User: The target is a putative fimbrial-like adhesin protein from Xenorhabdus.

Target sequence: MKLLKLFIAAVISGSMAAPAFAADGTINFNGRITKATCTVSALTDNSVNLPEVGATALAGKGTTGGETLFRIGLENCGIVGGSANVQVKFGGVKDSIDGNLLRINSESGGAKGVGIGIYEKDGSTPINMGALSKGIPVVSPATTLEFKAKYVATEATVTPGTVKASTDFTLDYE

Starting binder: SEEEFEKKMKKLKKGLEEMSEKYGVLIDFEAVYEKIRNGGLTPEIKKYLNRLDDENLSEKERDEVIPEMMNVLYSQ

Predicted starting complex, target first:
């Protein structure tokens, strides 16, 4: 009697439910569609030659020199919704003393106590390494962005020598 | 008239030069001039040029209108 009742109950229970439709997990997709896009032009400066500057002209931490214009060319720009801005973020190895500056390459006969500062076209508003520039209007079909580079003393006395550095850049469209 | 057109083109050139100083953007005025002269002077572009000729237009408004006009000019 007890075993028979148990088998009947098990058979009845075993026929009860359809599988639940609850999800086994969640995957979140995140992205963005921009108002503007451009292609980087071959007219972009891949080589920026700063002038020679004497070490005594860079005496004192924070002293600058060798201000040099450089350009990023944008072409084939598409814009929706009237106007849109672009910002530029410069990347690379940060100076060990001033992380807002681009570090110059370590090399035999290389300068010491100096980094490269990147600035807006005004030559006075810094664009810190890893930070966004100010918003710049994108115009069809082509736009040339202009910036300035400078030597920046990171120590009271700069050791003379060669200066070489590399930055990459990323465009952040509105 | 030809005189009126050239006056508006001088004003556009000045506006582009002022934006170049302010934003660090270089725009090829000669290319824009040729685009407008060679079939780009539509009624819509004329409206933009007239708006840019308004003495009451603020610098901020001009800096918004010029990119809008450029977008229309190169998409039409």
């Amino acid at each position: 009697m007890k075993l028979l009742k148990l088998f009947i109950a098990a058979v009845i229970s075993g026929s009860m439910a359809a599988p639940a439709f609850a999800a086994d997990g969640t995957i979140n997709f995140n992205g963005r569609i921009t108002k503007a896009t451009c292609t980087v032009s071959a007219l972009t400066d891949n080589s920026v030659n700063l002038p020679e500057v004497g070490a005594t002209a860079l005496a004192g931490k924070g002293t600058t020199g060798g201000e040099t214009l450089f350009r990023i060319g944008l072409e084939n720009c598409g814009i929706v919704g009237g106007s849109a801005n672009v910002q530029v973020k410069f990347g690379g190895v940060k100076d060990s003393i001033d992380g807002n500056l681009l570090r110059i390459n370590s090399e035999s006969g290389g300068a010491k106590g100096v980094g490269i500062g990147i600035y807006e076209k005004d030559g006075s508003t810094p664009i810190n390494m890893g930070a966004l520039s100010k918003g710049i209007p994108v115009v069809s079909p082509a736009t040339t962005l202009e910036f300035k580079a400078k030597y920046v003393a990171t120590e009271a006395t700069v050791t003379p020598g060669t200066v070489k550095a590399s930055t990459d850049f990323t465009l952040d469209y509105e | 008239s030809e005189e009126e057109f050239e006056k508006k083109m001088k004003k556009l050139k000045k506006g582009l030069e002022e934006m170049s100083e302010k934003y660090g953007v270089l725009i090829d005025f000669e290319a824009v001039y040729e685009k407008i002269r060679n079939g780009g002077l539509t009624p819509e572009i004329k409206k933009y040029l007239n708006r840019l000729d308004d003495e009451n237009l603020s610098e901020k408004e001009r800096d918004e209108v010029i990119p809008e006009m450029m977008n229309v000019l190169y998409s039409q």

All structures and binding changes here are computed, and none is confirmed by measurement.

What do Leu26Val and Glu64Asp do to the binder?

Reply: Their predicted effect is negative. In the starting design, the binder's loop residue Leu26 forms a backbone hydrogen bond with the target's Thr144 and packs against Thr144 and Glu146. Glu64, in helix 4, only grazes the target's Ser83. The variant has no reliable binding pose, and neither mutation can be singled out.

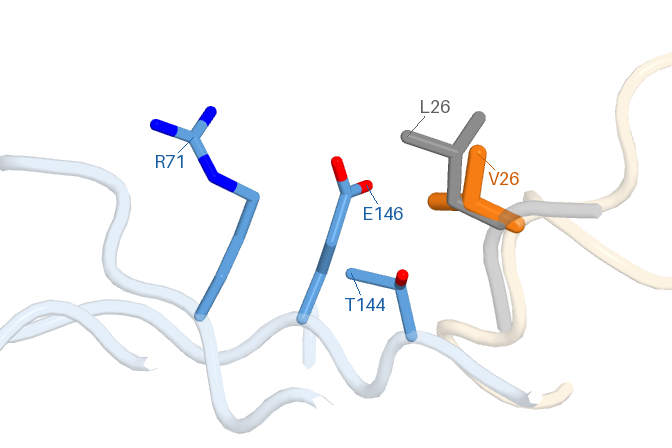
Leu26Val near the target's Arg71, Thr144 and Glu146, with the old side chain gray, the new one orange and target residues blue. Only one of the repeated predictions is pictured each time, with dashes for its possible hydrogen bonds; some don't hold up in repeat predictions, and the text doesn't count them.

User: What about Glu64Asp with Glu68Ala?

Reply: The predicted effect is neutral, so the starting design remains the current lead. Asp64 still brushes the target's Ser83, and Ala68, also in helix 4, rests against the target's Gly82 as glutamate did. That contact apparently needs no long, charged side chain.

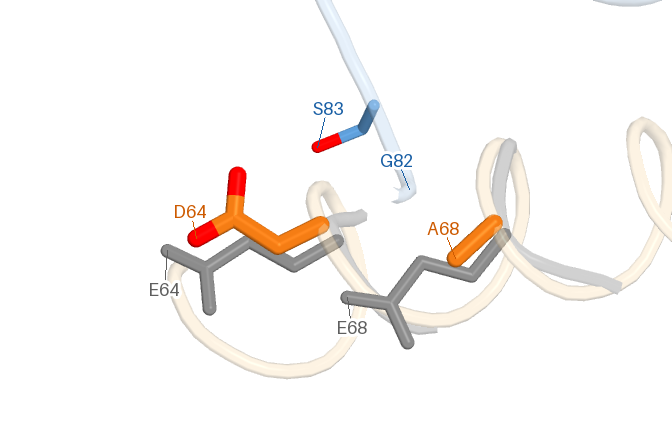
Glu68Ala and Glu64Asp beside the target's Gly82 and Ser83.

User: And Glu21Trp with Tyr74Leu?

Reply: This pair has a strongly negative predicted effect. Glu21, in helix 1, hardly reaches the target's Lys121, while Tyr74, in helix 4, lies against its Ser140 and Pro141. No dependable pose emerges, and either the added bulk or the lost ring could be responsible.

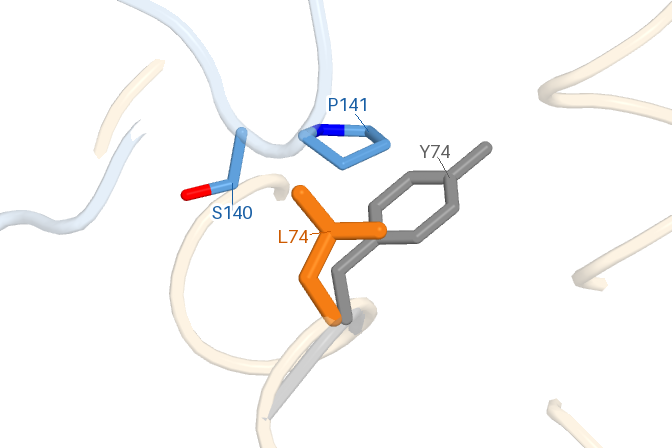
Tyr74Leu, overlaid on the earlier design's pose, with the target's Ser140 and Pro141.

User: How do Leu26Met and Pro67Met fare?

Reply: The prediction is strongly negative. Leu26 sits against the target's strand, and Pro67, in helix 4, lightly touches the target's Ser83 and Pro137 through Val139. Longer side chains might crowd either spot, but the pose becomes too uncertain to tell.

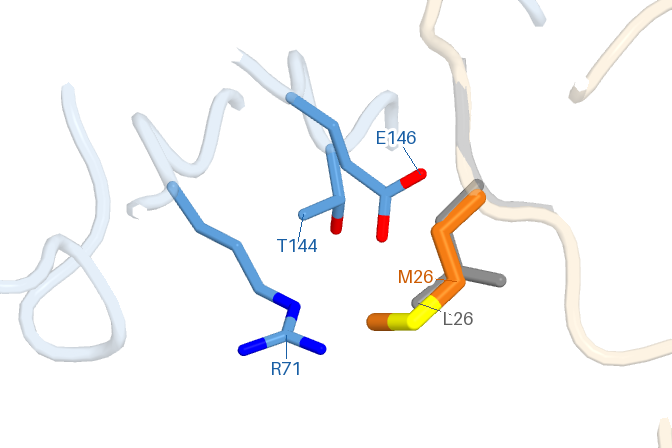
Leu26Met near the target's Arg71, Thr144 and Glu146.

User: What happens with Leu16Met and Asn56Asp?

Reply: The predicted effect is positive, and this design becomes the current lead. Neither position 16, in helix 1, nor position 56, in a loop, holds a steady target contact before or after. The binder's Ser20 even loses its hydrogen bond to the target's Lys121, so the contacts do not explain the gain.

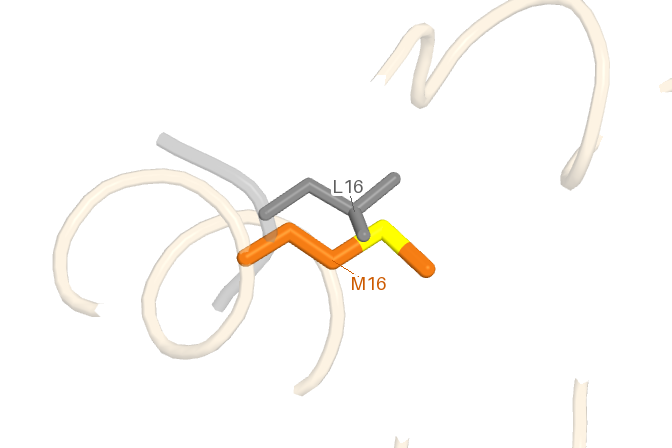
Leu16Met, with no target residue close enough to draw.

User: What does Asn71Leu do to that lead?

Reply: Its predicted effect is strongly negative. Asn71, in helix 4, packs against the target's Ile79, and in the starting design it also hydrogen-bonds to Ser140 and the Ile79 backbone. Leucine is similar in size but yields no trustworthy pose, suggesting that the polar amide matters.

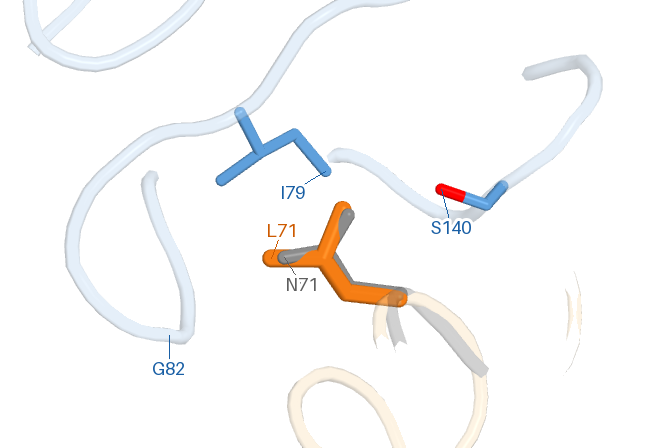
Asn71Leu, overlaid on the earlier design's pose, with the target's Ile79, Gly82 and Ser140.

User: And Tyr74Leu alone?

Reply: The result is a large negative predicted effect. Tyr74 covers the target's Ser140 and Pro141, and with leucine the binder finds no convincing placement. Aromatic rings stack well on proline, which branched leucine probably cannot reproduce. This mutation could account for the earlier loss alongside Glu21Trp.

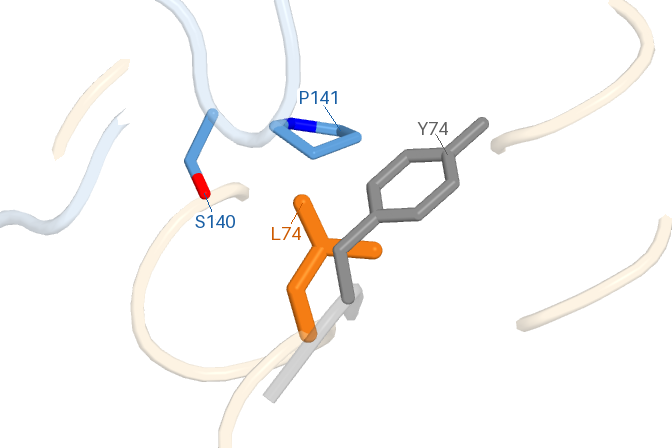
Tyr74Leu beside the target's Ser140 and Pro141.

User: How about Gly24Val?

Reply: Strongly negative, in the prediction. The binder's loop residue Gly24 forms a backbone hydrogen bond with the target's Glu146, and valine leaves the pose unresolved. Glycine takes little room and adopts backbone angles that valine resists, and either property may let the loop meet the target's strand.

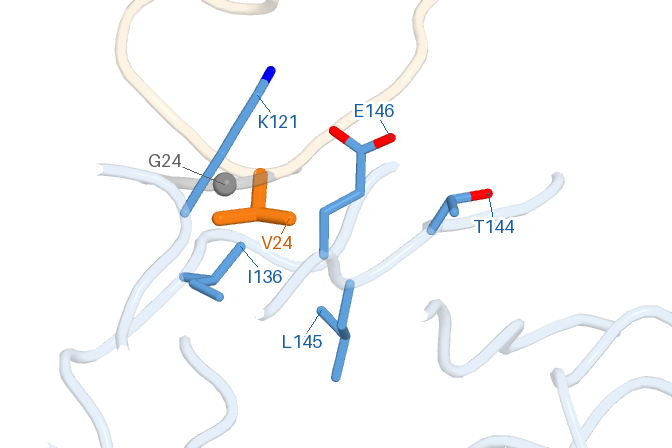
Gly24Val near the target's Lys121, Ile136, Thr144, Leu145 and Glu146.

User: What do Glu68Asp and Asn71Asp do together?

Reply: They have a strongly negative predicted effect. The original residues contact the target's Gly82 and Ile79, respectively, while the variant has no credible pose. Asp71 keeps asparagine's shape but trades a hydrogen-bond donor for a charge. That would fit a need for the amide, although Asp68 may contribute.

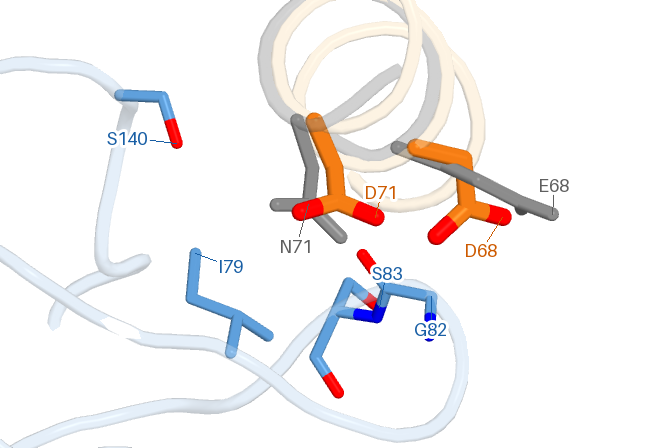
Asn71Asp and Glu68Asp, overlaid on the earlier design's pose, with the target's Ile79, Gly82, Ser83 and Ser140.

User: And Tyr23His with Asn71Leu?

Reply: The predicted effect is again strongly negative. Tyr23, in helix 1, rests on the target's Pro137 and Asn71 on its Ile79, but the variant cannot be placed reliably. Asn71Leu does this alone, so the design says little about histidine.

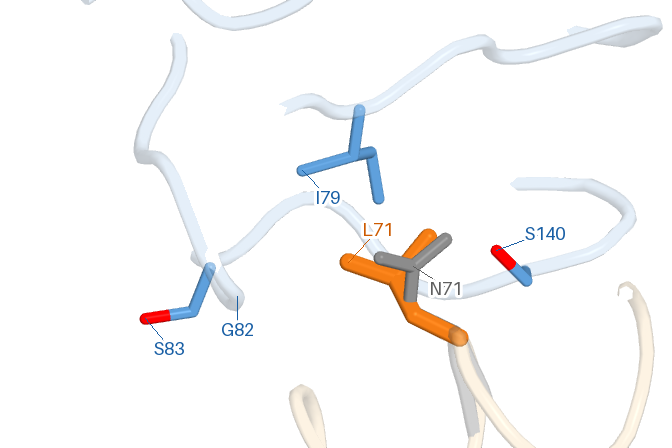
Asn71Leu, overlaid on the earlier design's pose, with the target's Ile79, Gly82, Ser83 and Ser140.

User: What does Asn38Lys do?

Reply: It is predicted to be neutral and is not carried forward. Neither residue at this binder loop position makes lasting contact with the target, which probably explains why the added charge matters little.

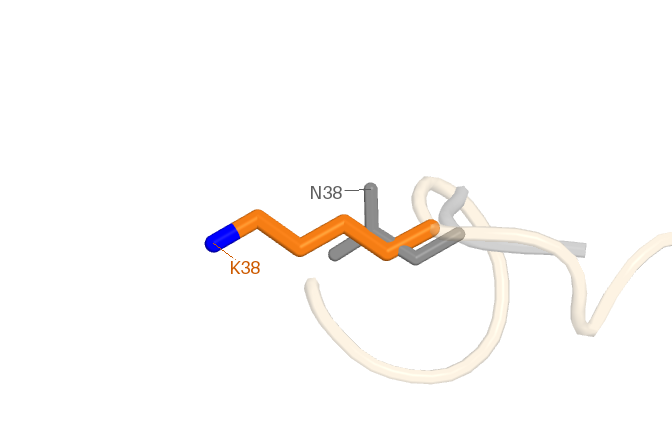
Asn38Lys, with no target residue close enough to draw.

User: What about Leu26Val with Glu68Ala?

Reply: The predicted effect is positive, making this the current lead. Val26 keeps the backbone hydrogen bond and packing with the target's Thr144, and adds Glu146, a contact Leu26 had lost in the previous lead. Ala68 stays against the target's Gly82, and the binder's Pro67 now packs on the target's Pro137.

Valine favors an extended backbone, which may suit pairing with a strand. Yet Leu26Val was part of a negative design with Glu64Asp, and Glu68Ala part of a neutral one, both on the starting sequence. Any benefit seems to depend on context, and neither earns sole credit.

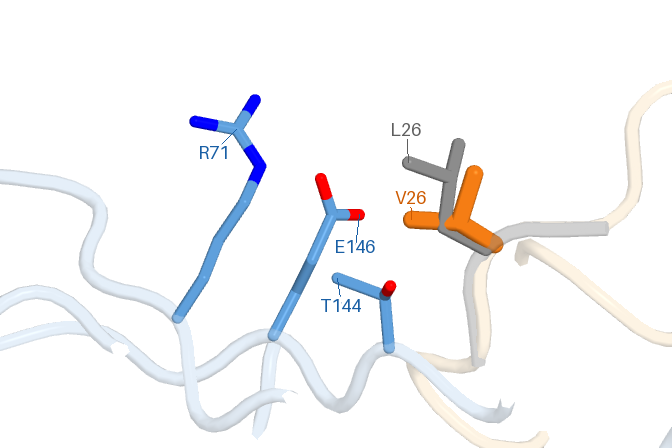
Leu26Val near the target's Arg71, Thr144 and Glu146.

User: How does Lys22Gly fare?

Reply: With a positive predicted effect, it becomes the current lead. Position 22, in helix 1, hydrogen-bonds to the target's Lys134 through its backbone, so glycine keeps the bond. The binder's Ile27 also regains packing against the target's Val139. Removing a positive charge near Lys134, or freeing the backbone just before the loop, may help the binder settle.

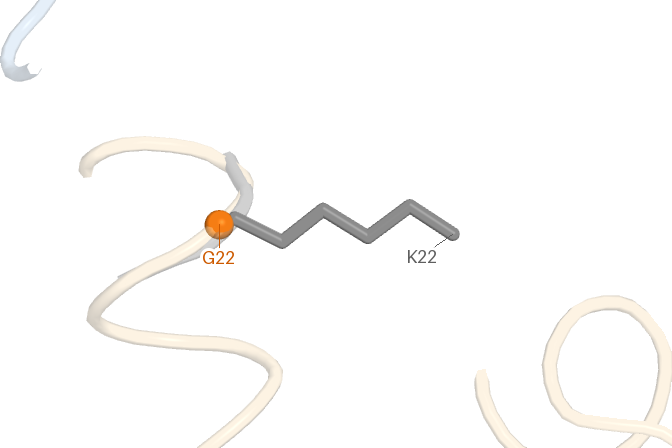
Lys22Gly, with no target residue close enough to draw.

User: What happens with Tyr23Met?

Reply: The predicted effect is strongly negative. In the current lead, Tyr23 packs against the target's Ile136 and Pro137, whereas methionine keeps only Pro137. A slim, flexible chain apparently covers this nonpolar patch less well than a broad ring.

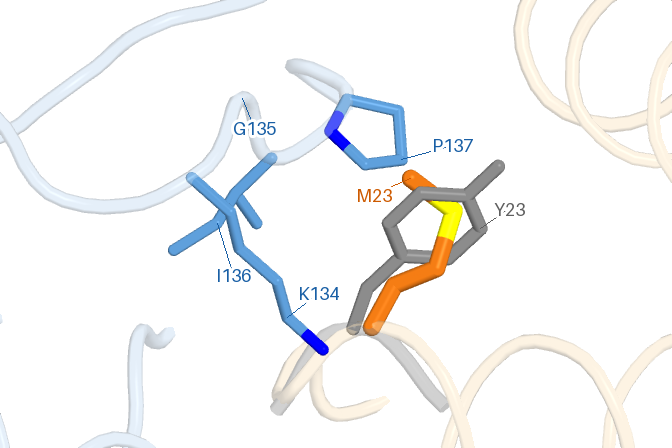
Tyr23Met beside the target's Lys134, Gly135, Ile136 and Pro137.

User: And Tyr23Gln?

Reply: This too is strongly negative in the prediction. Tyrosine's packing on the target's Ile136 and Pro137 gives way to no well-defined pose. Glutamine is polar and, like methionine, lacks a ring, supporting the inference that this patch prefers an aromatic partner.

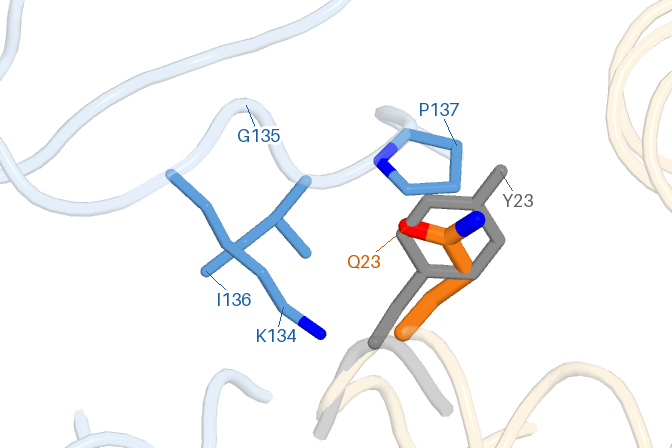
Tyr23Gln beside the target's Lys134, Gly135, Ile136 and Pro137.

User: Which design is best overall?

Reply: It is the one carrying Leu16Met, Lys22Gly, Leu26Val, Asn56Asp and Glu68Ala. Its predicted binding is far better than the starting design's, and its interface is modelled with confidence.

Final binder: SEEEFEKKMKKLKKGMEEMSEGYGVVIDFEAVYEKIRNGGLTPEIKKYLNRLDDEDLSEKERDEVIPAMMNVLYSQ

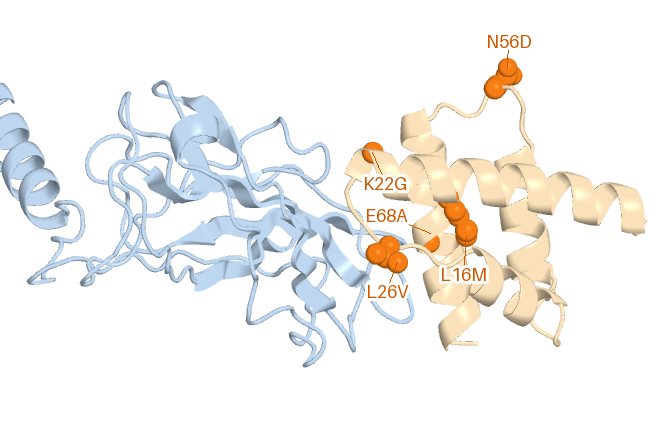
The final complex, with the target pale blue, the binder pale orange and side chains that differ from the start as orange spheres.

User: What does this target want from a binder?

Reply: The predictions favor a loop whose backbone pairs with the target's strand: the binder's Gly24 with Glu146, and Val26 with Thr144. Position 24 appears to need glycine, while 26 takes leucine or, depending on context, valine. Just before the loop, Gly22 bonds to the target's Lys134 without needing a side chain.

They also favor nonpolar cover for the target's neighboring loop. The binder's Met19, Tyr23 and Val25 cover Ile136 and Pro137, while its Ile27, Pro67 and Met70 surround Val139. In helix 4, Tyr74 lies on the target's Ser140 and Pro141, Asn71 hydrogen-bonds to Ser140, and a small alanine at 68 suffices against Gly82.

The predictions argue against losing the aromatic ring at binder positions 23 or 74, adding bulk at 24, or replacing the amide at 71. Methionines at 26 and 67 are also disfavored, at least together.